Interviewer: What surface of the target does this binder cover?

Designer: A mostly helical face of PhoU, the phosphate-specific transport system accessory protein. Leucines and isoleucines form its middle, with glutamates toward one end and a loop and an arginine toward the other. All structures and binding outcomes here are computed predictions, not experimental measurements.

Interviewer: The target sequence is: MKRHFENEITYLKDAVLRLGSEVEEALSTAVSAAIGGNVEIAAKVIEHDNVIDQEEIRIEEECLKILALHQPMAGDLRYVIALLKMNNELERIGDLAANIAERALNLAEAPLIPADKFDFESMVNETRNMFRSALNSLVGQNSQMAAAVIRKDDEIDAMHSANFHKISRLIPAHPELSDYYLSILSVSRSLERIADCATNICEDVIYLEQGRIVRHTKNLLS

The starting minibinder, of 84 residues, is: KKESKEVKKKLRKLLKFMVKRFSDDKITDDEFEKLRKGIKKYLRKLMKRYADDDDIEELLELLMFVLRVLVRRHRRRRRRRRRR

Here is the predicted structure of the unmutated complex.
Amino acid sequence: MKRHFENEITYLKDAVLRLGSEVEEALSTAVSAAIGGNVEIAAKVIEHDNVIDQEEIRIEEECLKILALHQPMAGDLRYVIALLKMNNELERIGDLAANIAERALNLAEAPLIPADKFDFESMVNETRNMFRSALNSLVGQNSQMAAAVIRKDDEIDAMHSANFHKISRLIPAHPELSDYYLSILSVSRSLERIADCATNICEDVIYLEQGRIVRHTKNLLS
Amino acid sequence: KKESKEVKKKLRKLLKFMVKRFSDDKITDDEFEKLRKGIKKYLRKLMKRYADDDDIEELLELLMFVLRVLVRRHRRRRRRRRRR
């Protein structure tokens, strides 16, 4: 009984990590396709989101089966629920990656004048690094790495705020580029949300490693 | 402590009930909504009563999350049935 349950938990962790790798690749491809205006590659990312969705459903069903069959106690319950939460966060990141890919057509119509072209490469790179570090913190059970990811979120929030304010000035000055700038803002918001999902994964890593709930990580003001 | 132990026992039974009952293919949308609202109200009432008990508060939050998962699952299954 206990050995069978531990095998199921190991399977679940491995499945979550495999889904995480799929989502990380989808995010990388979506951003590259959107920036390059590659509508064909973007369409493939959008279509592949169905595969990500189906794997998330399969992991969800397995978690629920374990809860009903085993009724795990305190620590084991925390672990199953943490995997279920991480699974949900990964599917959300997959959806956000697909949303980014959907912006490729409008981003392909980038300004002819290079000075008018919006640059968000730093935000892209930092968000991808946060997500990769979140997954690595789960693999290594590294609460210090997870805490570093959570601290980084304020920087991503600030980047999005700066993008919003800059775009609010650019649209009136260049109304013919409104669709382009609004698409940039949409990508920027999606990146901010992906960073938030990465911090939620890291909260669960810290929760499992230290045996406590990190109640205030995203909402340090509460 | 005896009260805390009894509440934890009830919540474990509720977890099993929630997963098994809401996974039943024969549950109607009306039955689902009635049970969902009742369980949510019960969990929120206990959250207020046991706000200072870290163990019970944690368990209640975990059960609330499971309830949200079961609602999402039910809505997904309902959409598939309607497509026939």

Each mutant is compared with its parent, the best design so far. What happens with Glu58 to Met and Arg76 to Met, both in the binder's third helix?

Designer: Predicted binding is far weaker. In the parent, Glu58 forms a salt bridge with target Arg78 and a hydrogen bond to Tyr207, while binder Arg76 pairs with target Glu60 and rests against Ile57. The mutant has no reliable placement. Losing both charge pairs probably matters, but their effects cannot be separated.

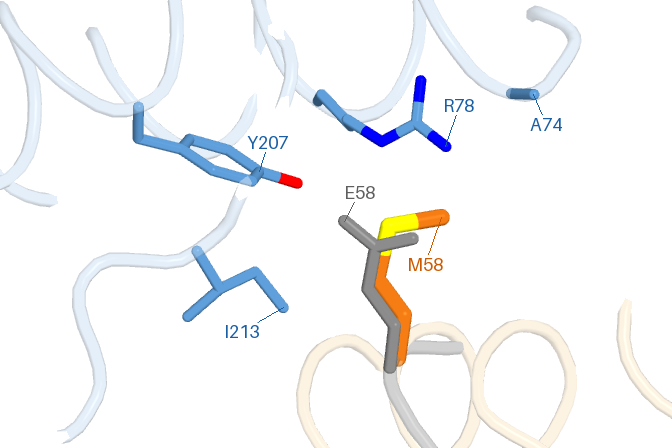
Binder Glu58 to Met, overlaid on the parent's pose, with the old side chain gray, the new one orange, and target residues including Arg78 and Tyr207 blue. Here and below, any dashes link polar atoms that lie close in one sampled model; the discussion ignores those that don't recur across predictions.

Interviewer: What about Asp54 to Tyr, Val69 to Lys and Arg76 to Lys, in the same helix?

Designer: This mutant underperforms badly in silico, with no dependable docking position. Binder Asp54 has no stable contact to lose, but Val69 lies against target Glu60, Leu64 and Leu84. Burying a charge beside those leucines is one plausible cause.

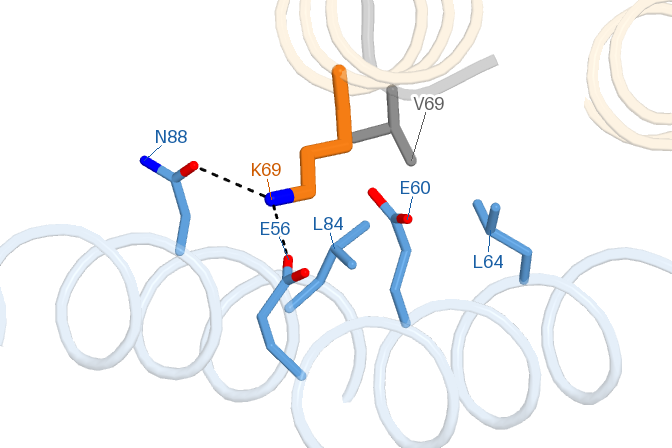
Binder Val69 to Lys, with target Glu60, Leu64 and Leu84.

Interviewer: And Val19 to Trp, in the first helix?

Designer: It is predicted to weaken binding greatly. Valine sits against target Leu64 and Ala68; tryptophan keeps both and also reaches target Lys65. The site may be too tight for so large a ring.

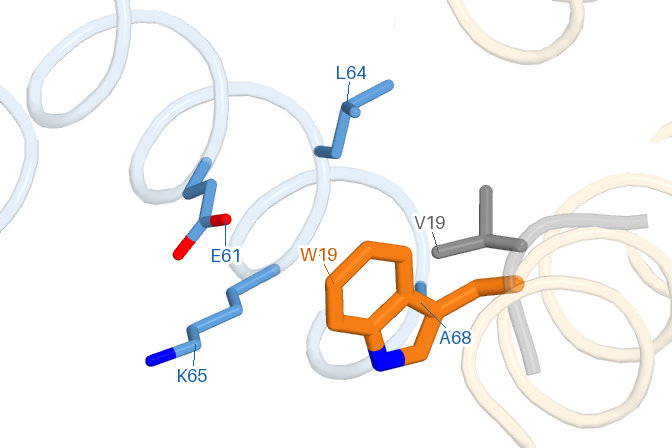
Binder Val19 to Trp, with target Leu64, Lys65 and Ala68.

Interviewer: How does Leu59 to Val, in the third helix, fare?

Designer: It is predicted to strengthen binding, and this mutant becomes the parent. Leucine only grazes target Leu77, whereas valine settles against Met73 in the target's loop. Binder Arg12 and Leu15 also gain packing against target Gln71, as does binder Val66 against target Leu67. The shorter side chain may let both helices seat more closely.

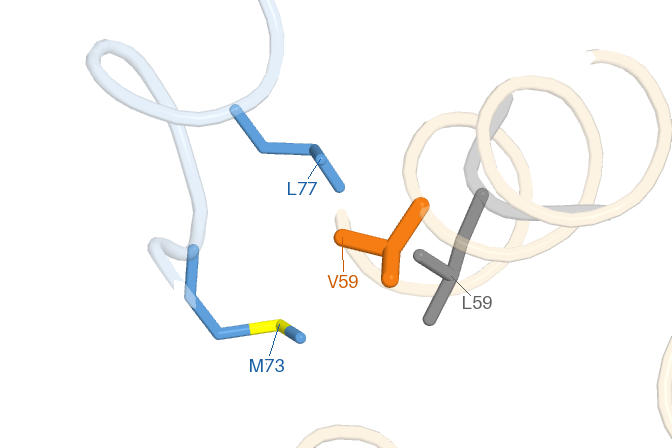
Binder Leu59 to Val, with target Met73 and Leu77.

Interviewer: What does Phe65 to Tyr do, further along that helix?

Designer: The predicted effect is strongly negative. Phenylalanine touches target Ile81, Leu84 and Lys85, and tyrosine loses Leu84. In this parent, the added hydroxyl may shift the ring away from that nonpolar surface.

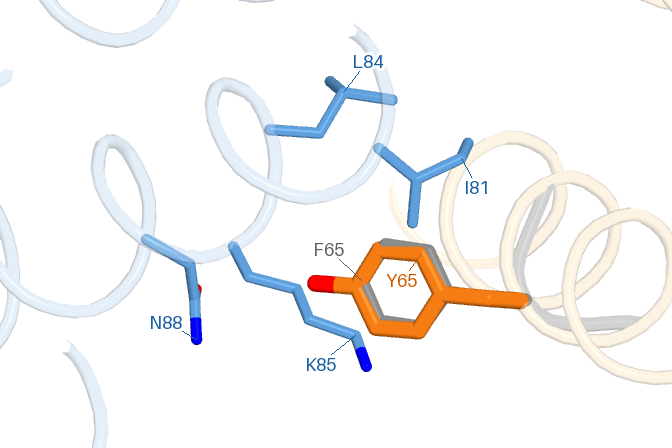
Binder Phe65 to Tyr, with target Ile81, Leu84 and Lys85.

Interviewer: Suppose Phe65 to Tyr comes with Arg73 to His and Arg75 to Lys?

Designer: Predicted binding is about unchanged, so the parent stays. Tyr65 again misses target Leu84. His73 gives up arginine's salt bridge to target Glu61 but touches both it and Leu64, while binder position 75 stays off the interface. Salt bridges appear from binder Arg72 to target Glu91 and from binder Arg76 to target Glu56, perhaps offsetting the tyrosine's cost.

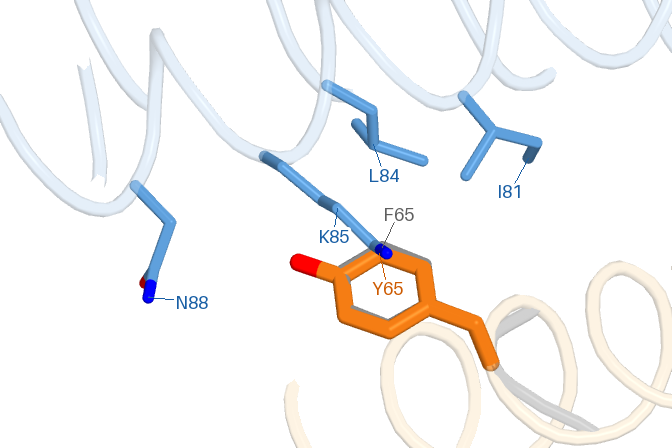
Binder Phe65 to Tyr, beside target Ile81, Leu84, Lys85 and Asn88.

Interviewer: What about Phe65 to Gly, Val69 to Leu and Arg76 to Phe?

Designer: That mutant is predicted to bind much more weakly. Glycine loses all the ring's contacts, Leu69 keeps target Leu84 but not Glu60, and Phe76 holds neither Ile57 nor Glu60 on the target. Some packing appears elsewhere, apparently too little to compensate. Glycine may also loosen the helix.

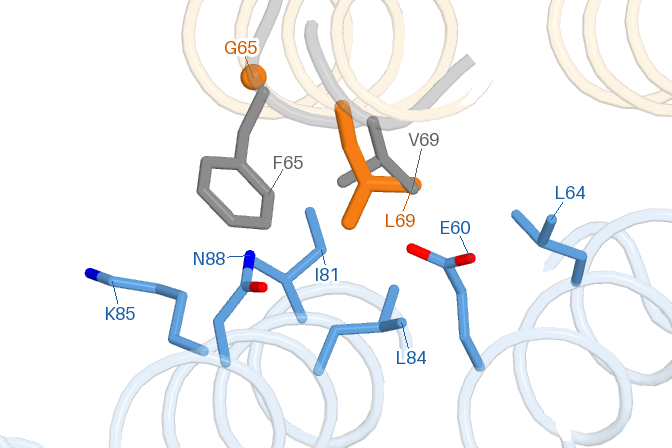
Binder Val69 to Leu and Phe65 to Gly, with target Glu60, Ile81, Leu84 and Lys85.

Interviewer: And Phe65 to Tyr with Arg80 to Ala?

Designer: Predicted binding is far weaker, and no convincing complex emerges. Arg80, late in the binder's third helix, only brushes target Gln54 and Ile57. The tyrosine alone is already costly in this parent, so alanine's share is unclear.

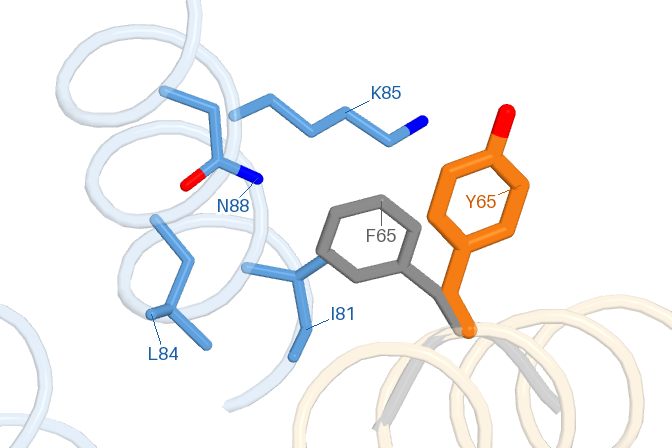
Binder Phe65 to Tyr, overlaid on the parent's pose, with target Ile81, Leu84 and Lys85.

Interviewer: What comes of Leu11 to Phe, Leu15 to Arg and Leu62 to Phe?

Designer: The predicted effect is strongly negative, and the binder cannot be placed reliably. In the parent's first helix, Leu11 skims target Met73 and Leu15 lies against target Leu67 and Gln71. In its third, Leu62 meets target Leu77 and Ile81. Added bulk and charge probably disrupt this largely nonpolar patch, though no single substitution can be blamed.

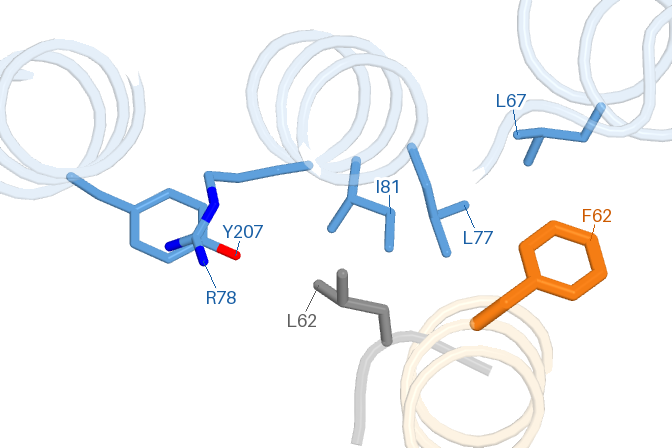
Binder Leu62 to Phe, with target Leu67, Leu77, Arg78 and Ile81.

Interviewer: How about Val7 to Ala and Lys20 to Leu, in the first helix?

Designer: This mutant outperforms the parent in silico, and both substitutions carry forward. Position 7 makes no lasting contact either way. Lys20 hardly reaches target Ala68 in the parent, while leucine sits against it. That nonpolar match is a plausible explanation, though it is not tested alone.

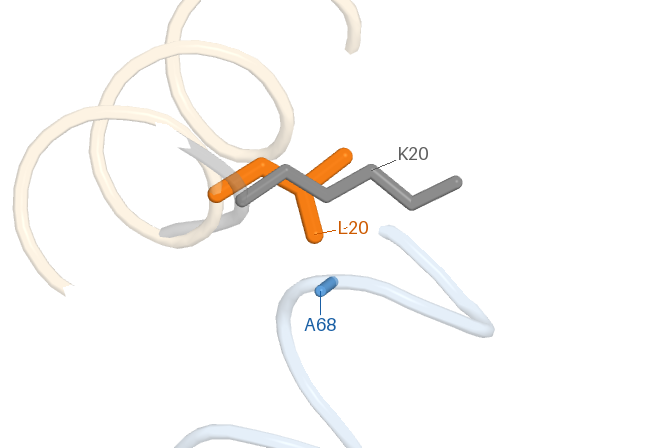
Binder Lys20 to Leu, with target Ala68.

Interviewer: And Arg73 to Tyr, in the third helix?

Designer: It is predicted to weaken binding. Tyrosine touches target Glu60, Glu61 and Leu64, but replaces the salt bridge to Glu61 with a hydrogen bond. Binder Arg76 gains a bridge to target Glu56. Despite the added contacts, this acidic patch seems to suit arginine better than a large neutral ring.

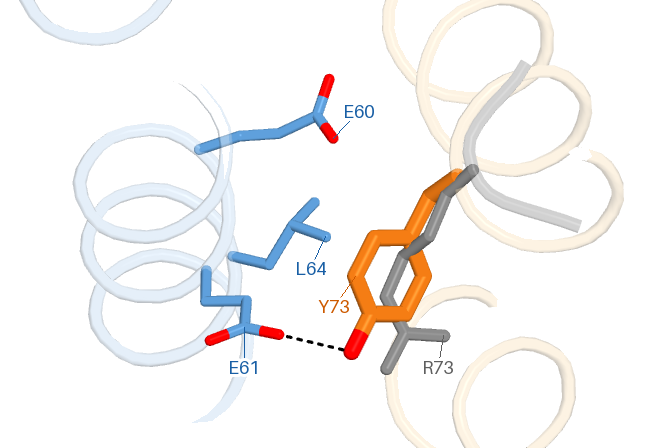
Binder Arg73 to Tyr, with target Glu60, Glu61 and Leu64.

Interviewer: What happens with Ser23 to Thr, Leu62 to Asn and Phe65 to Tyr?

Designer: The mutant is predicted to bind more tightly and becomes the parent. Position 23, in the first helix, stays off the interface. Asn62 keeps leucine's contacts with target Leu77 and Ile81, loses Arg78, and adds a hydrogen bond to Tyr207. That bond may help, but no substitution can take sole credit. Binder Tyr65 still lacks target Leu84, so its own contacts do not explain why it is tolerated here.

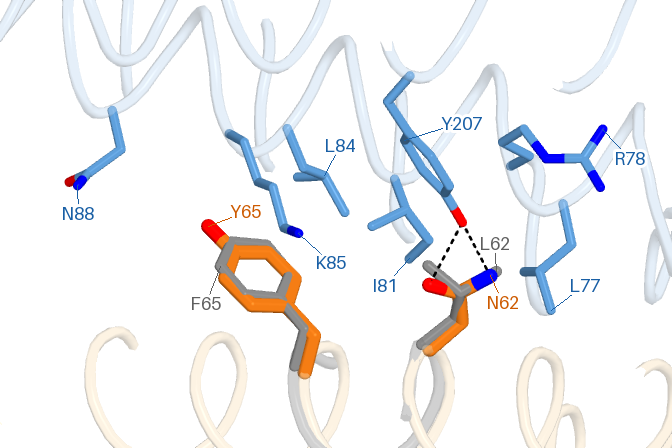
Binder Leu62 to Asn and Phe65 to Tyr, with target Leu77, Ile81, Lys85 and Tyr207.

Interviewer: What does Glu58 to Gln do?

Designer: Predicted binding is much the same, and the parent keeps glutamate. The salt bridge to target Arg78 becomes a hydrogen bond, and binder positions 58 and 62 both lose their hydrogen bonds to target Tyr207. A neutral polar partner for Arg78 appears sufficient, which also cautions against crediting Asn62's bond too heavily.

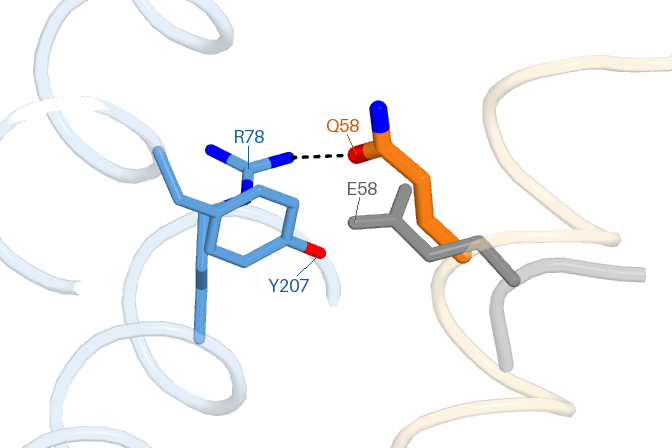
Binder Glu58 to Gln, with target Arg78 and Tyr207.

Interviewer: And Arg12 to Asn, Tyr65 to Met and Arg76 to Val?

Designer: Together they are predicted to weaken binding greatly. Arg12 hydrogen-bonds to the backbone of target Gln71, while the shorter asparagine scarcely reaches that loop. Binder Leu11, Leu15 and Val59 lose their loop contacts too. Met65 keeps target Ile81 and Lys85, but Val76 loses target Ile57 and the Glu60 salt bridge. The binder probably loses its grip at both ends.

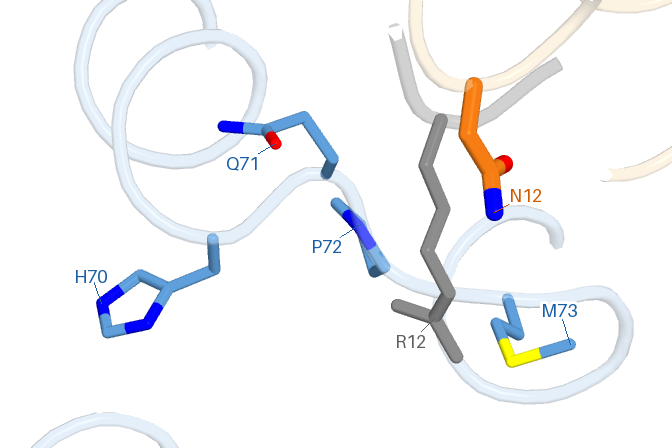
Binder Arg12 to Asn, with target Gln71, Pro72 and Met73.

Interviewer: How does Val66 to Glu, in the third helix, fare?

Designer: It underperforms by a wide margin in silico. Valine rests on target Leu67, and with glutamate there is no trustworthy bound arrangement. The likely cost is burying a charge in the nonpolar middle of the interface.

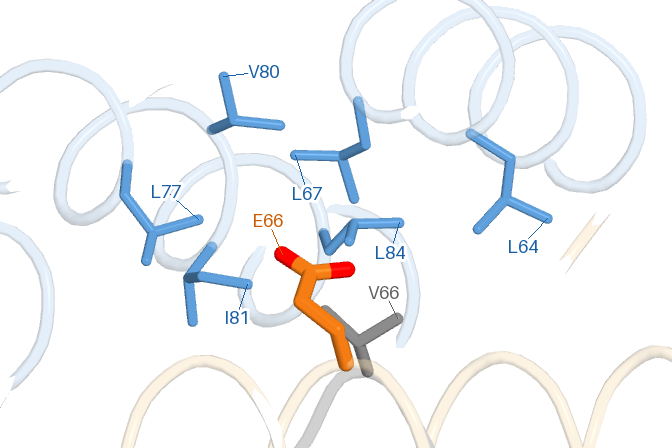
Binder Val66 to Glu, overlaid on the parent's pose, with target Leu64, Leu67, Leu77 and Ile81.

Interviewer: Which design comes out best overall?

Designer: The one carrying Val7 to Ala, Lys20 to Leu, Ser23 to Thr, Leu59 to Val, Leu62 to Asn and Phe65 to Tyr. Its predicted binding is far stronger than the starting design's, and its interface is modelled with confidence.

Its sequence is: KKESKEAKKKLRKLLKFMVLRFTDDKITDDEFEKLRKGIKKYLRKLMKRYADDDDIEEVLENLMYVLRVLVRRHRRRRRRRRRR

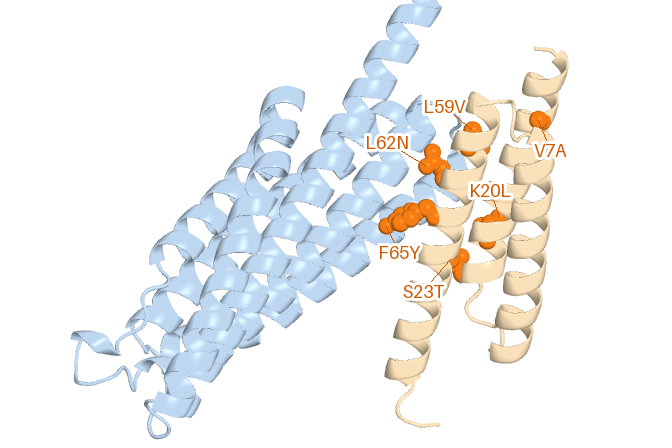
The whole final complex, with the target pale blue, the binder pale orange, and side chains that differ from the start as orange spheres.

Interviewer: So what does this target want from a binder?

Designer: The predictions favor modestly sized nonpolar side chains in the middle: binder Leu15, Val19, Leu20, Val66 and Leu70 over target Leu64, Leu67 and Ala68, and binder Val59 against target Met73 and Leu77. Binder Asn62 and Tyr65 cover target Ile81, although tyrosine is tolerated only in some combinations.

Around that core, they favor long polar side chains. Binder Arg12 reaches the target's loop backbone, glutamate or glutamine at binder position 58 meets target Arg78, and binder Asp55 pairs with target Lys218. Binder Arg72, Arg73 and Arg76 face target Glu60 and Glu61.

They disfavor a bulky ring at binder position 19, a negative charge at 66 and tyrosine at 73. Less certainly, since these substitutions come only in combinations, they argue against charge at 15 or 69, glycine at 65, and giving up Arg12 or Arg76.